Researcher: The target is a cupin domain protein from Campylobacter: MILAQIHLNFTPYSLCAAKINEKGVKMKKRIYHVSEVAKGGEKAIKTVFCETDATSCAVWVVRAGQEVAAHAHTTSDDVWVCLQGEGVFYLAKKTDELLDNGKQVKFKSERSCRYEQISVKKGDVVVSAKGECHGMKNTGKEDFIFISVIAPLPADYVALG

The starting minibinder is: GLDEFLSPEEREKLIALQEAARKGDEAAYPQVMELQNALDAEGQRAMVFFLYKRDPEVQRKIHQRQQEAAQ

Computed backbone of the complex, before any changes:
């Protein structure tokens, strides 16, 4: 009885150590199951599950009505592989200028969207080169789940929204 | 380099914040982001490369918190 309890207490710590390496997402595996790493929440969640010297690999979970804010990386490409769901991808920020009358005037869109949009769904791959706008809104009813691979590292962050 | 954008005192503060973050001090991340946000795009990139060269894992966490704050 006592030996069994002692054995159980000492066995789990090796699994906890592998799980709790939060100081780095060093490459520990070469095969990952998305269902084991994906995590949703009250806002869109990015979970980095693997990094090499040159790449950062993450899964995003975007629940219905949530979004990934439009942004760019000036130092890195970002490749999105869509695994589940549907939504709209933010292709580019629309110009605020109406036309050339010699002044910059804030343009009110009749639609509330500030971005050029394209439909995206399961099976699509979106490639955003350095400096290109990327973001999305989940317009479907199920979770929108995609892989993001950023390369090279480090990535910067430029908010566009 | 980063010296073009930060005073020696600001650079020392940045290094201390990075070390605090490495030790698990969550209050360090908003302070790094505040220093970053005070710089133009060139300065922000210089800071990103400086932090990454010293500690890639802490820089990854900073990047994640920037993205979370934008949501």

Modeller: All structures and binding changes here are computed predictions, not measurements.

Researcher: Is binding lost with Arg22 to Trp, in the binder's first helix?

Modeller: Yes, predicted binding declines sharply. Arg22 has no stable contact with the target, yet with Trp there the binder cannot be placed reliably. The contacts don't explain this, and the starting design remains our reference.

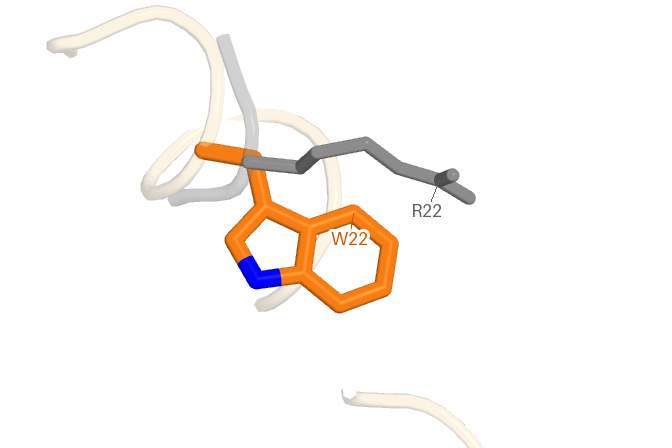
Arg22 to Trp is overlaid on the reference pose, old side chain gray and new orange, with no target residue (blue in other close-ups) near enough to draw. Dashes in these pictures mark polar contacts in a single prediction; the description keeps to bonds found in a majority of the models.

Researcher: Identify the impact on binding strength of Phe49 to Gln with Tyr52 to Glu, both in helix 3.

Modeller: Predicted binding strength decreases greatly. In the reference, both rings rest on the target's Pro154. Phe49 also meets its Thr75, while Tyr52 meets its Leu153 and hydrogen-bonds to its Asp53 backbone. The candidate has no convincing pose, perhaps because polar side chains cover this largely nonpolar patch poorly.

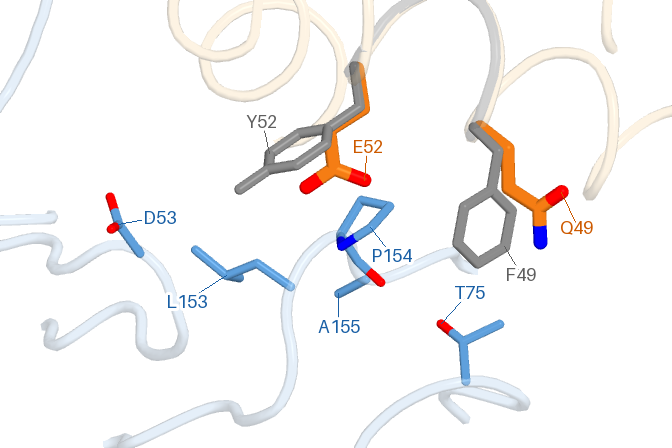
Phe49 to Gln and Tyr52 to Glu are overlaid on the reference pose near target Asp53, Thr75, Leu153 and Pro154.

Researcher: State how Arg60 to Tyr, in helix 4, alters the interaction.

Modeller: The modelled interaction is greatly diminished. Arg60 lies against target Val25 and Glu51, forming a salt bridge with the latter. Tyrosine has no positive charge to offer, which may be why no dependable pose emerges.

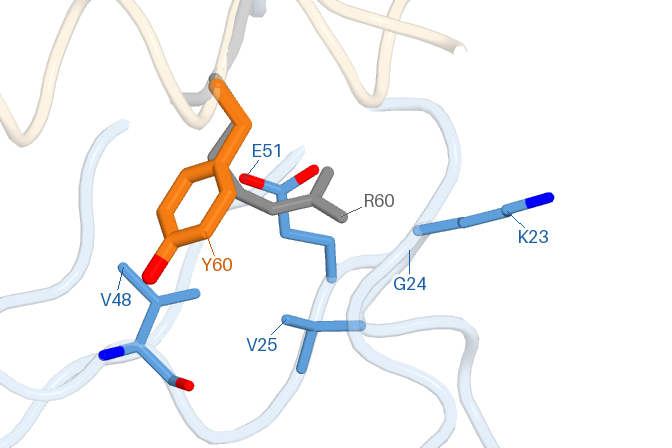
Arg60 to Tyr is overlaid on the reference pose near target Val25 and Glu51.

Researcher: Does Gln67 to Tyr, in helix 4, cost us anything in binding?

Modeller: No, it is predicted to gain binding. Gln67 hydrogen-bonds to target Lys46 and His71 and sits against Trp60 and Tyr157. Tyrosine keeps all of these, adds a hydrogen bond to target His73, and also presses against Lys46 and His71. A ring with a polar tip seems to suit this mixed aromatic and polar pocket. This candidate becomes the reference.

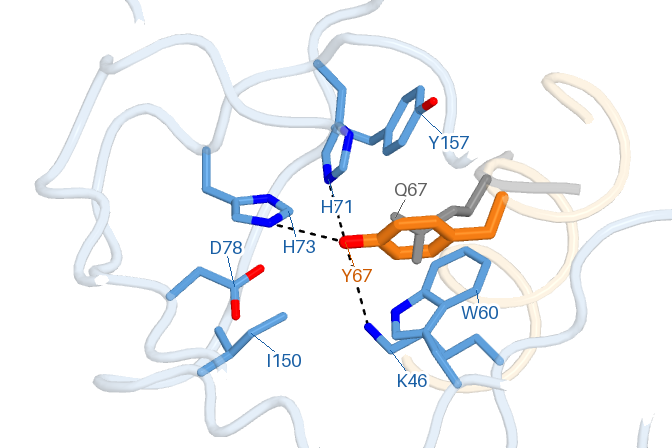
Gln67 to Tyr is shown among target Lys46, Trp60, His71, His73 and Tyr157.

Researcher: Predict the direction in which Arg45 to Asn, in helix 3, shifts affinity.

Modeller: Downward; predicted affinity drops steeply. Arg45 leans on target Thr75, and with Asn in this background the binder's placement becomes uncertain, leaving no new contacts to explain the drop.

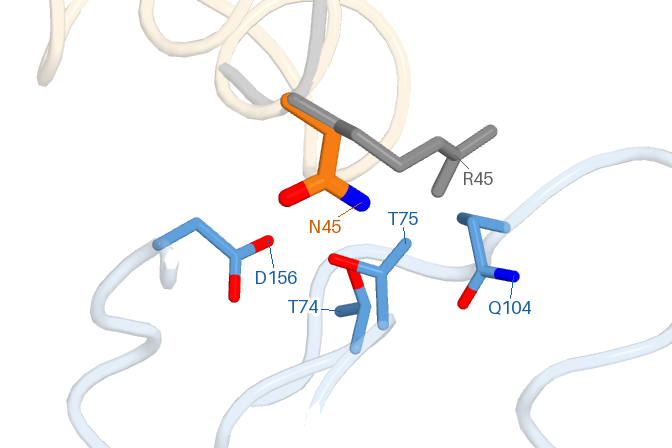
Arg45 to Asn is overlaid on the reference pose near target Thr74, Thr75 and Asp156.

Researcher: Tell me whether Ala27 to Ser in helix 2, with Glu42 to Lys in helix 3, affects binding.

Modeller: It seems to: predicted binding improves. Neither old residue steadily contacts the target, nor does Ser27, and Lys42 only grazes target Gly102. The binder's Tyr67 even loses its hydrogen bond to target Lys46. The charge reversal might help at a distance, but the contacts don't account for the gain. Both substitutions enter the reference.

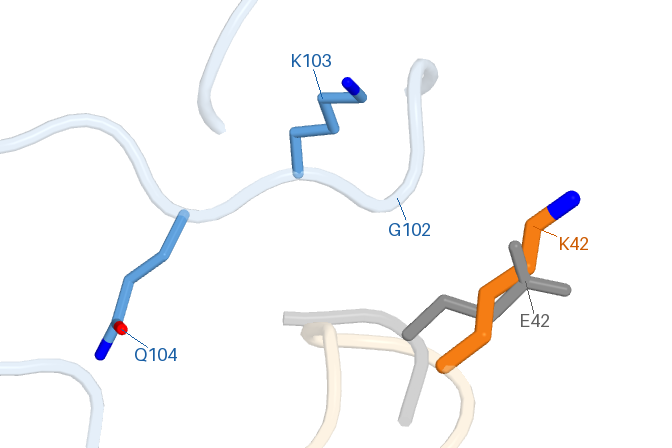
Glu42 to Lys is shown beside target Gly102, Lys103 and Gln104.

Researcher: Is binding lost with Gln64 to Asn and Tyr67 to Trp, both in helix 4?

Modeller: Yes, computed binding declines heavily. Gln64 hydrogen-bonds to the backbone of target Lys46, whereas the shorter Asn merely brushes Lys46 and Val48. Trp67 still lies against target Lys46, Trp60 and Tyr157, but loses the hydrogen bonds to His71 and His73. The binder's Arg45 also loses its bond to target Thr74. Lost polar contacts are a plausible cause, though either substitution could be responsible.

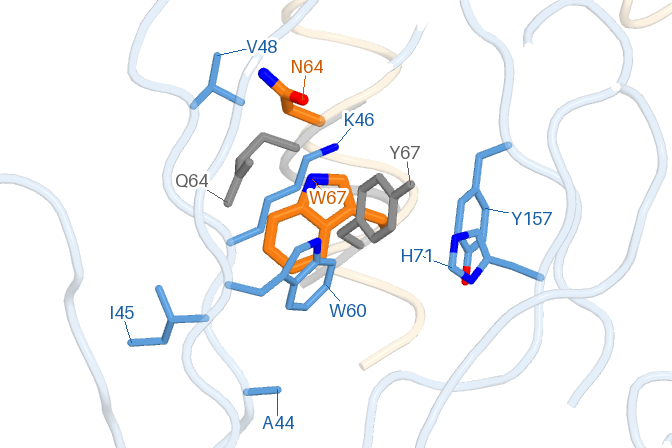
Gln64 to Asn and Tyr67 to Trp are shown with target Lys46, Val48, Trp60, His71 and Tyr157.

Researcher: Identify the impact of Gln44 to Asn with Phe49 to Met, both in helix 3.

Modeller: Expected binding strength decreases sharply. Gln44 only skims target Gln104 and Tyr157, while Phe49 rests on target Pro154, and the candidate finds no reliable placement. A flat ring may fit the proline better than flexible Met, but Phe49 is not changed alone here.

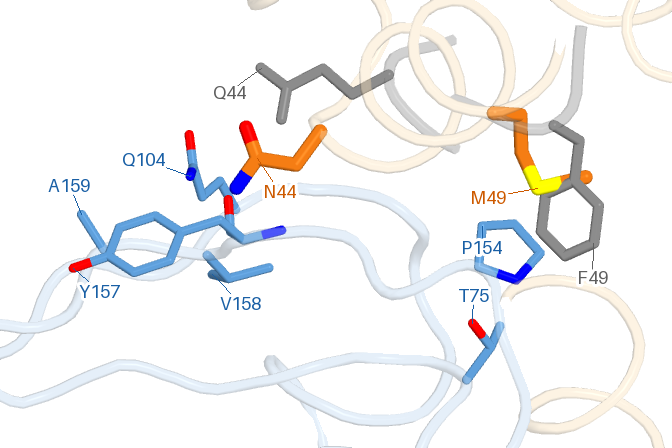
Gln44 to Asn and Phe49 to Met are overlaid on the reference pose near target Gln104, Pro154 and Tyr157.

Researcher: State how Lys42 to Ser with Arg45 to Tyr, in the same helix, alters the interaction.

Modeller: The predicted interaction is much diminished. Ser42 gives up the faint contact with target Gly102. Arg45 hydrogen-bonds to target Thr74 and leans on Thr75, whereas Tyr45 meets target Phe107, with the binder in a different pose. That suggests the pair no longer supports the original arrangement.

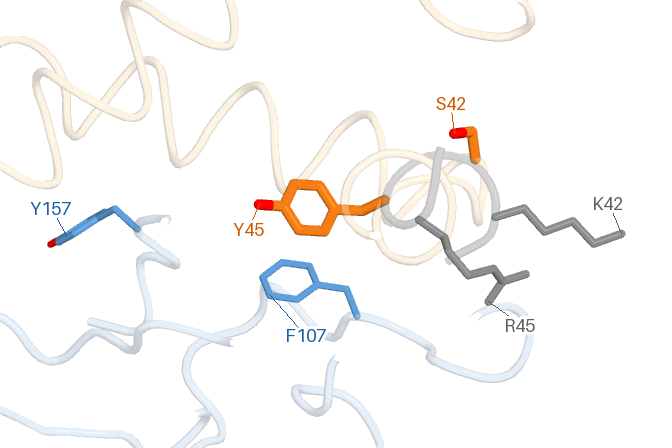
Lys42 to Ser and Arg45 to Tyr are shown near target Phe107 and Tyr157, with the old binder overlaid on the new pose.

Researcher: Does His63 to Tyr, in helix 4, cost us anything?

Modeller: Yes, a great deal of predicted binding is lost. His63 hydrogen-bonds to the backbone of target Asp156. Tyr bonds instead to target Lys46 and contacts His73, Ala155, Asp156 and Tyr157, and the pose shifts. Binder Gln59 gains a bond to the target's Ala155 backbone, but binder Arg45 loses its bond to target Thr74, and binder Tyr52 and Arg60 lose their packing against target Leu153 and Glu51, respectively. The larger ring appears to gain local contacts at the wider interface's expense.

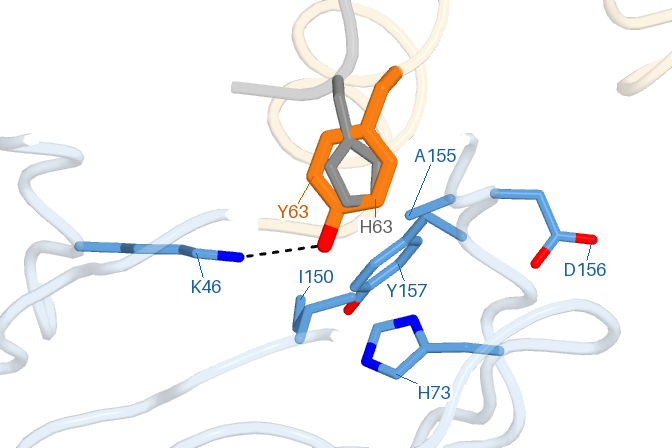
His63 to Tyr is shown with target Lys46, His73, Ala155, Asp156 and Tyr157.

Researcher: Predict which way Gln66 to Glu, in helix 4, shifts affinity.

Modeller: Neither way; predicted affinity is about unchanged. Both side chains lie against target Tyr157, so their shared shape may matter more than charge. Binder Tyr67 regains its bond to target Lys46, but the reference stays as it is.

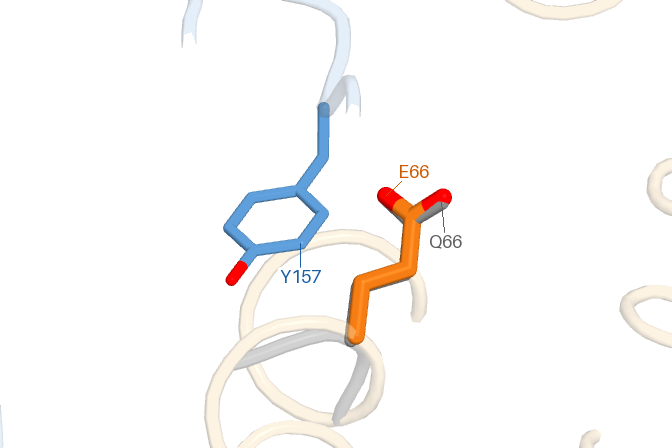
Gln66 to Glu is shown beside target Tyr157.

Researcher: Tell me whether His63 to Ala affects binding.

Modeller: It seems to: modelled binding weakens greatly. Ala loses the bond to the target's Asp156 backbone and makes no lasting contact. Binder Tyr67 trades its bond to target His71 for one to Lys46, and binder Arg45 loses its bond to target Thr74. With both a larger and a smaller residue faring poorly, histidine's particular hydrogen bond looks important.

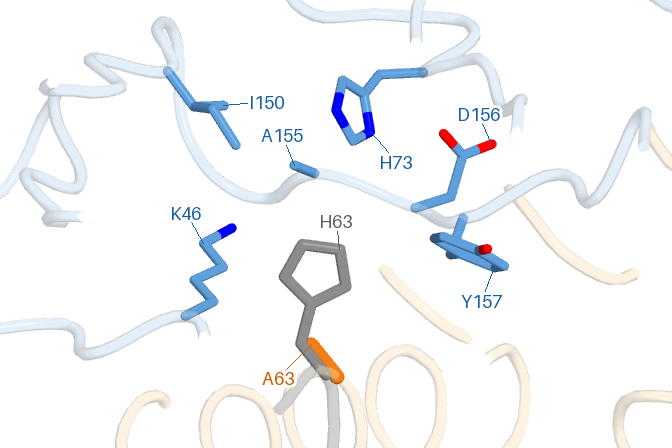
His63 to Ala is shown with target Ala155, Asp156 and Tyr157.

Researcher: Is binding lost with Asp40 to Asn, in the loop before helix 3?

Modeller: Yes, predicted binding declines severely. Asp40 has no steady partner on the target, yet the candidate lacks a trustworthy pose. Aspartate often stabilizes the start of a helix, but that is only a guess here, since the contacts offer no explanation.

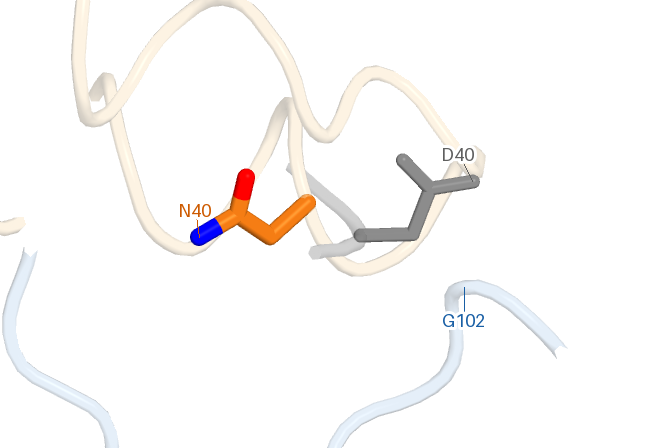
Asp40 to Asn is overlaid on the reference pose near target Gly102.

Researcher: Identify the impact of Ala70 to Ser, at the end of helix 4.

Modeller: Computed binding strength is essentially unaffected. Ser keeps alanine's contact with target Tyr157 and adds a hydrogen bond to it, which may only replace a bond to water. The reference keeps Ala.

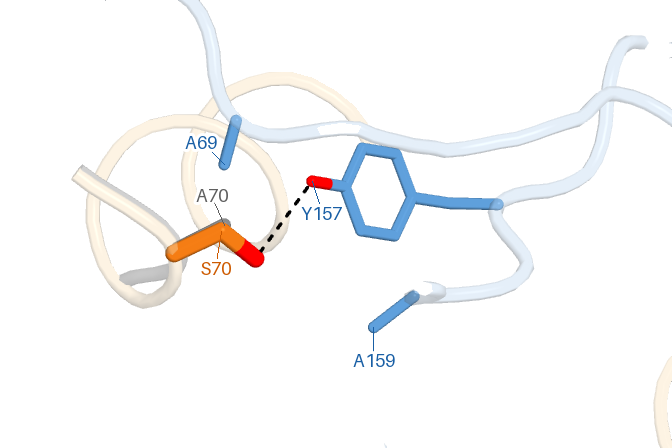
Ala70 to Ser is shown with target Ala69, Tyr157 and Ala159.

Researcher: State how Val48 to Met in helix 3, with His63 to Leu in helix 4, alters the interaction.

Modeller: The predicted interaction is diminished. Met48 keeps valine's contacts with target Pro154 and Asp156 and adds Ala155. Leu63 sits against target Ala155 and Tyr157 but cannot make histidine's bond to the Asp156 backbone. Binder Phe49 also picks up target Thr75. The extra packing apparently fails to repay the lost bond, though the two substitutions can't be judged separately.

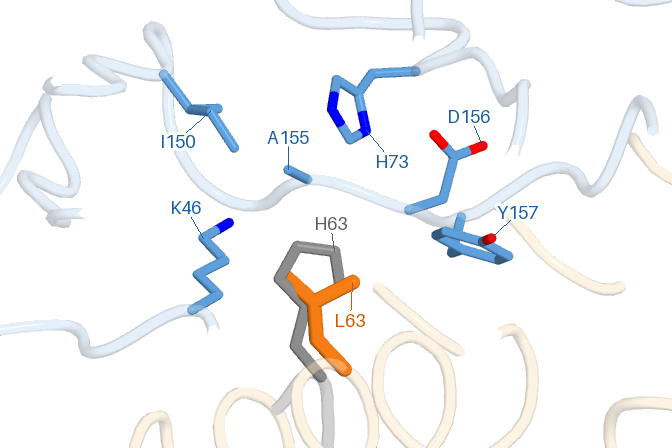
His63 to Leu is shown with target Ala155, Asp156 and Tyr157.

Researcher: Does Gln36 to His in helix 2, with Arg45 to Asn in helix 3, cost us anything?

Modeller: No, it brings a large predicted gain. Arg45 bonds to target Thr74 and rests on Thr75, while Asn45 hydrogen-bonds to both and to target Asp156, which it also nestles against. His36 just reaches target Tyr157, whereas Gln36 has no stable contact. Binder Ala41 now meets target Val158 and binder Tyr67 regains its bond to target Lys46, though binder Tyr52 leaves target Leu153.

A short amide seems well matched to this polar patch, yet the same substitution fares very poorly without Ser27, His36 and Lys42. Its effect appears to depend on context, so neither new substitution gets sole credit. Both join the reference.

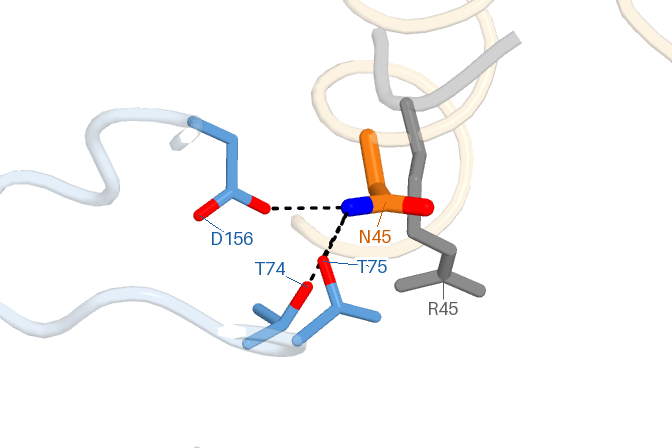
Arg45 to Asn is shown with target Thr74, Thr75 and Asp156.

Researcher: Predict the direction in which Gln71 to Arg, at the binder's C-terminus, shifts affinity.

Modeller: Downward; affinity is expected to drop sharply. Gln71 lies against target Lys43 and Trp60 and hydrogen-bonds to the Ala69 backbone. Arg stays against Lys43, bonds to it through its own backbone, and bonds to the target's Ala44 backbone, but leaves Trp60 and Ala69. The pose shifts and binder Ala41 loses target Val158, suggesting that the longer, charged side chain draws the binder out of position.

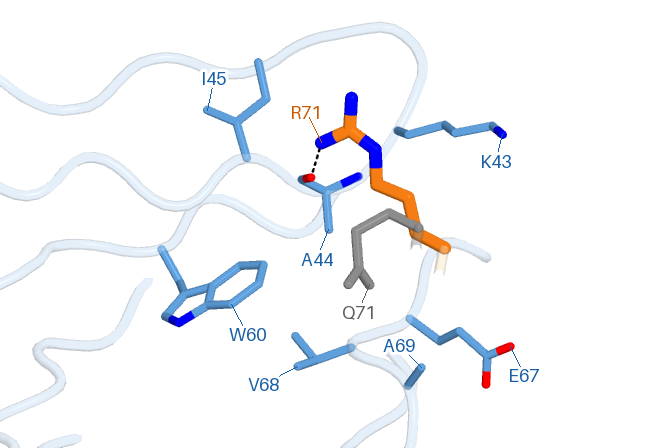
Gln71 to Arg is shown with target Lys43, Ala44, Trp60 and Ala69.

Researcher: Which design comes out best overall?

Modeller: The one carrying Ala27 to Ser, Gln36 to His, Glu42 to Lys, Arg45 to Asn and Gln67 to Tyr. It is predicted to bind far better than the start, with a confidently modelled interface.

Its sequence is: GLDEFLSPEEREKLIALQEAARKGDESAYPQVMELHNALDAKGQNAMVFFLYKRDPEVQRKIHQRQYEAAQ

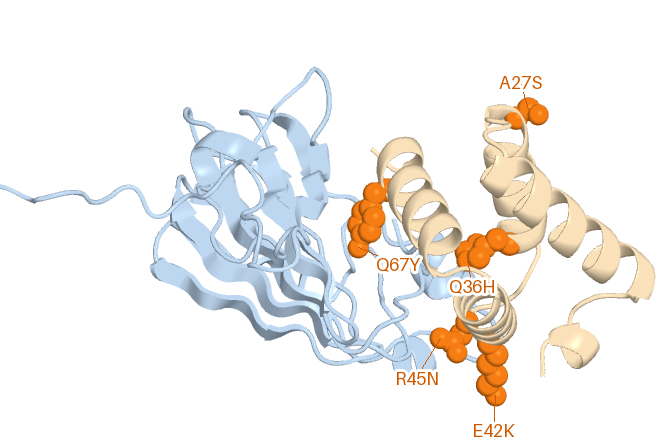
The final complex is shown with the target pale blue, the binder pale orange, and side chains that differ from the start as orange spheres.

Researcher: What does this target want from a binder?

Modeller: The predictions favor an interface carried by binder helices 3 and 4. On helix 3, they favor nonpolar Val48 and aromatic Phe49 and Tyr52 around target Pro154, with small Ala41 against target Val158. In the final background, they also favor Asn45 bonding to target Thr74, Thr75 and Asp156.

On helix 4, they favor a positive charge at position 60 for target Glu51, and His63 and Gln64 for the target backbone at Asp156 and Lys46. Tyrosine at 67 offers both a ring for target Trp60 and Tyr157 and hydrogen bonds to target Lys46, His71 and His73. Just beyond, the neutral amide of Gln71 reaches the target's Ala69 backbone. Binder positions 66 and 70 tolerate Glu and Ser.

The predictions argue against replacing the binder's Arg60, His63 or Gln71, making its aromatic pair polar, or adding bulk that displaces the pose. They also counsel care at binder Arg22 and Asp40, where substitutions can be costly even without a steady target contact.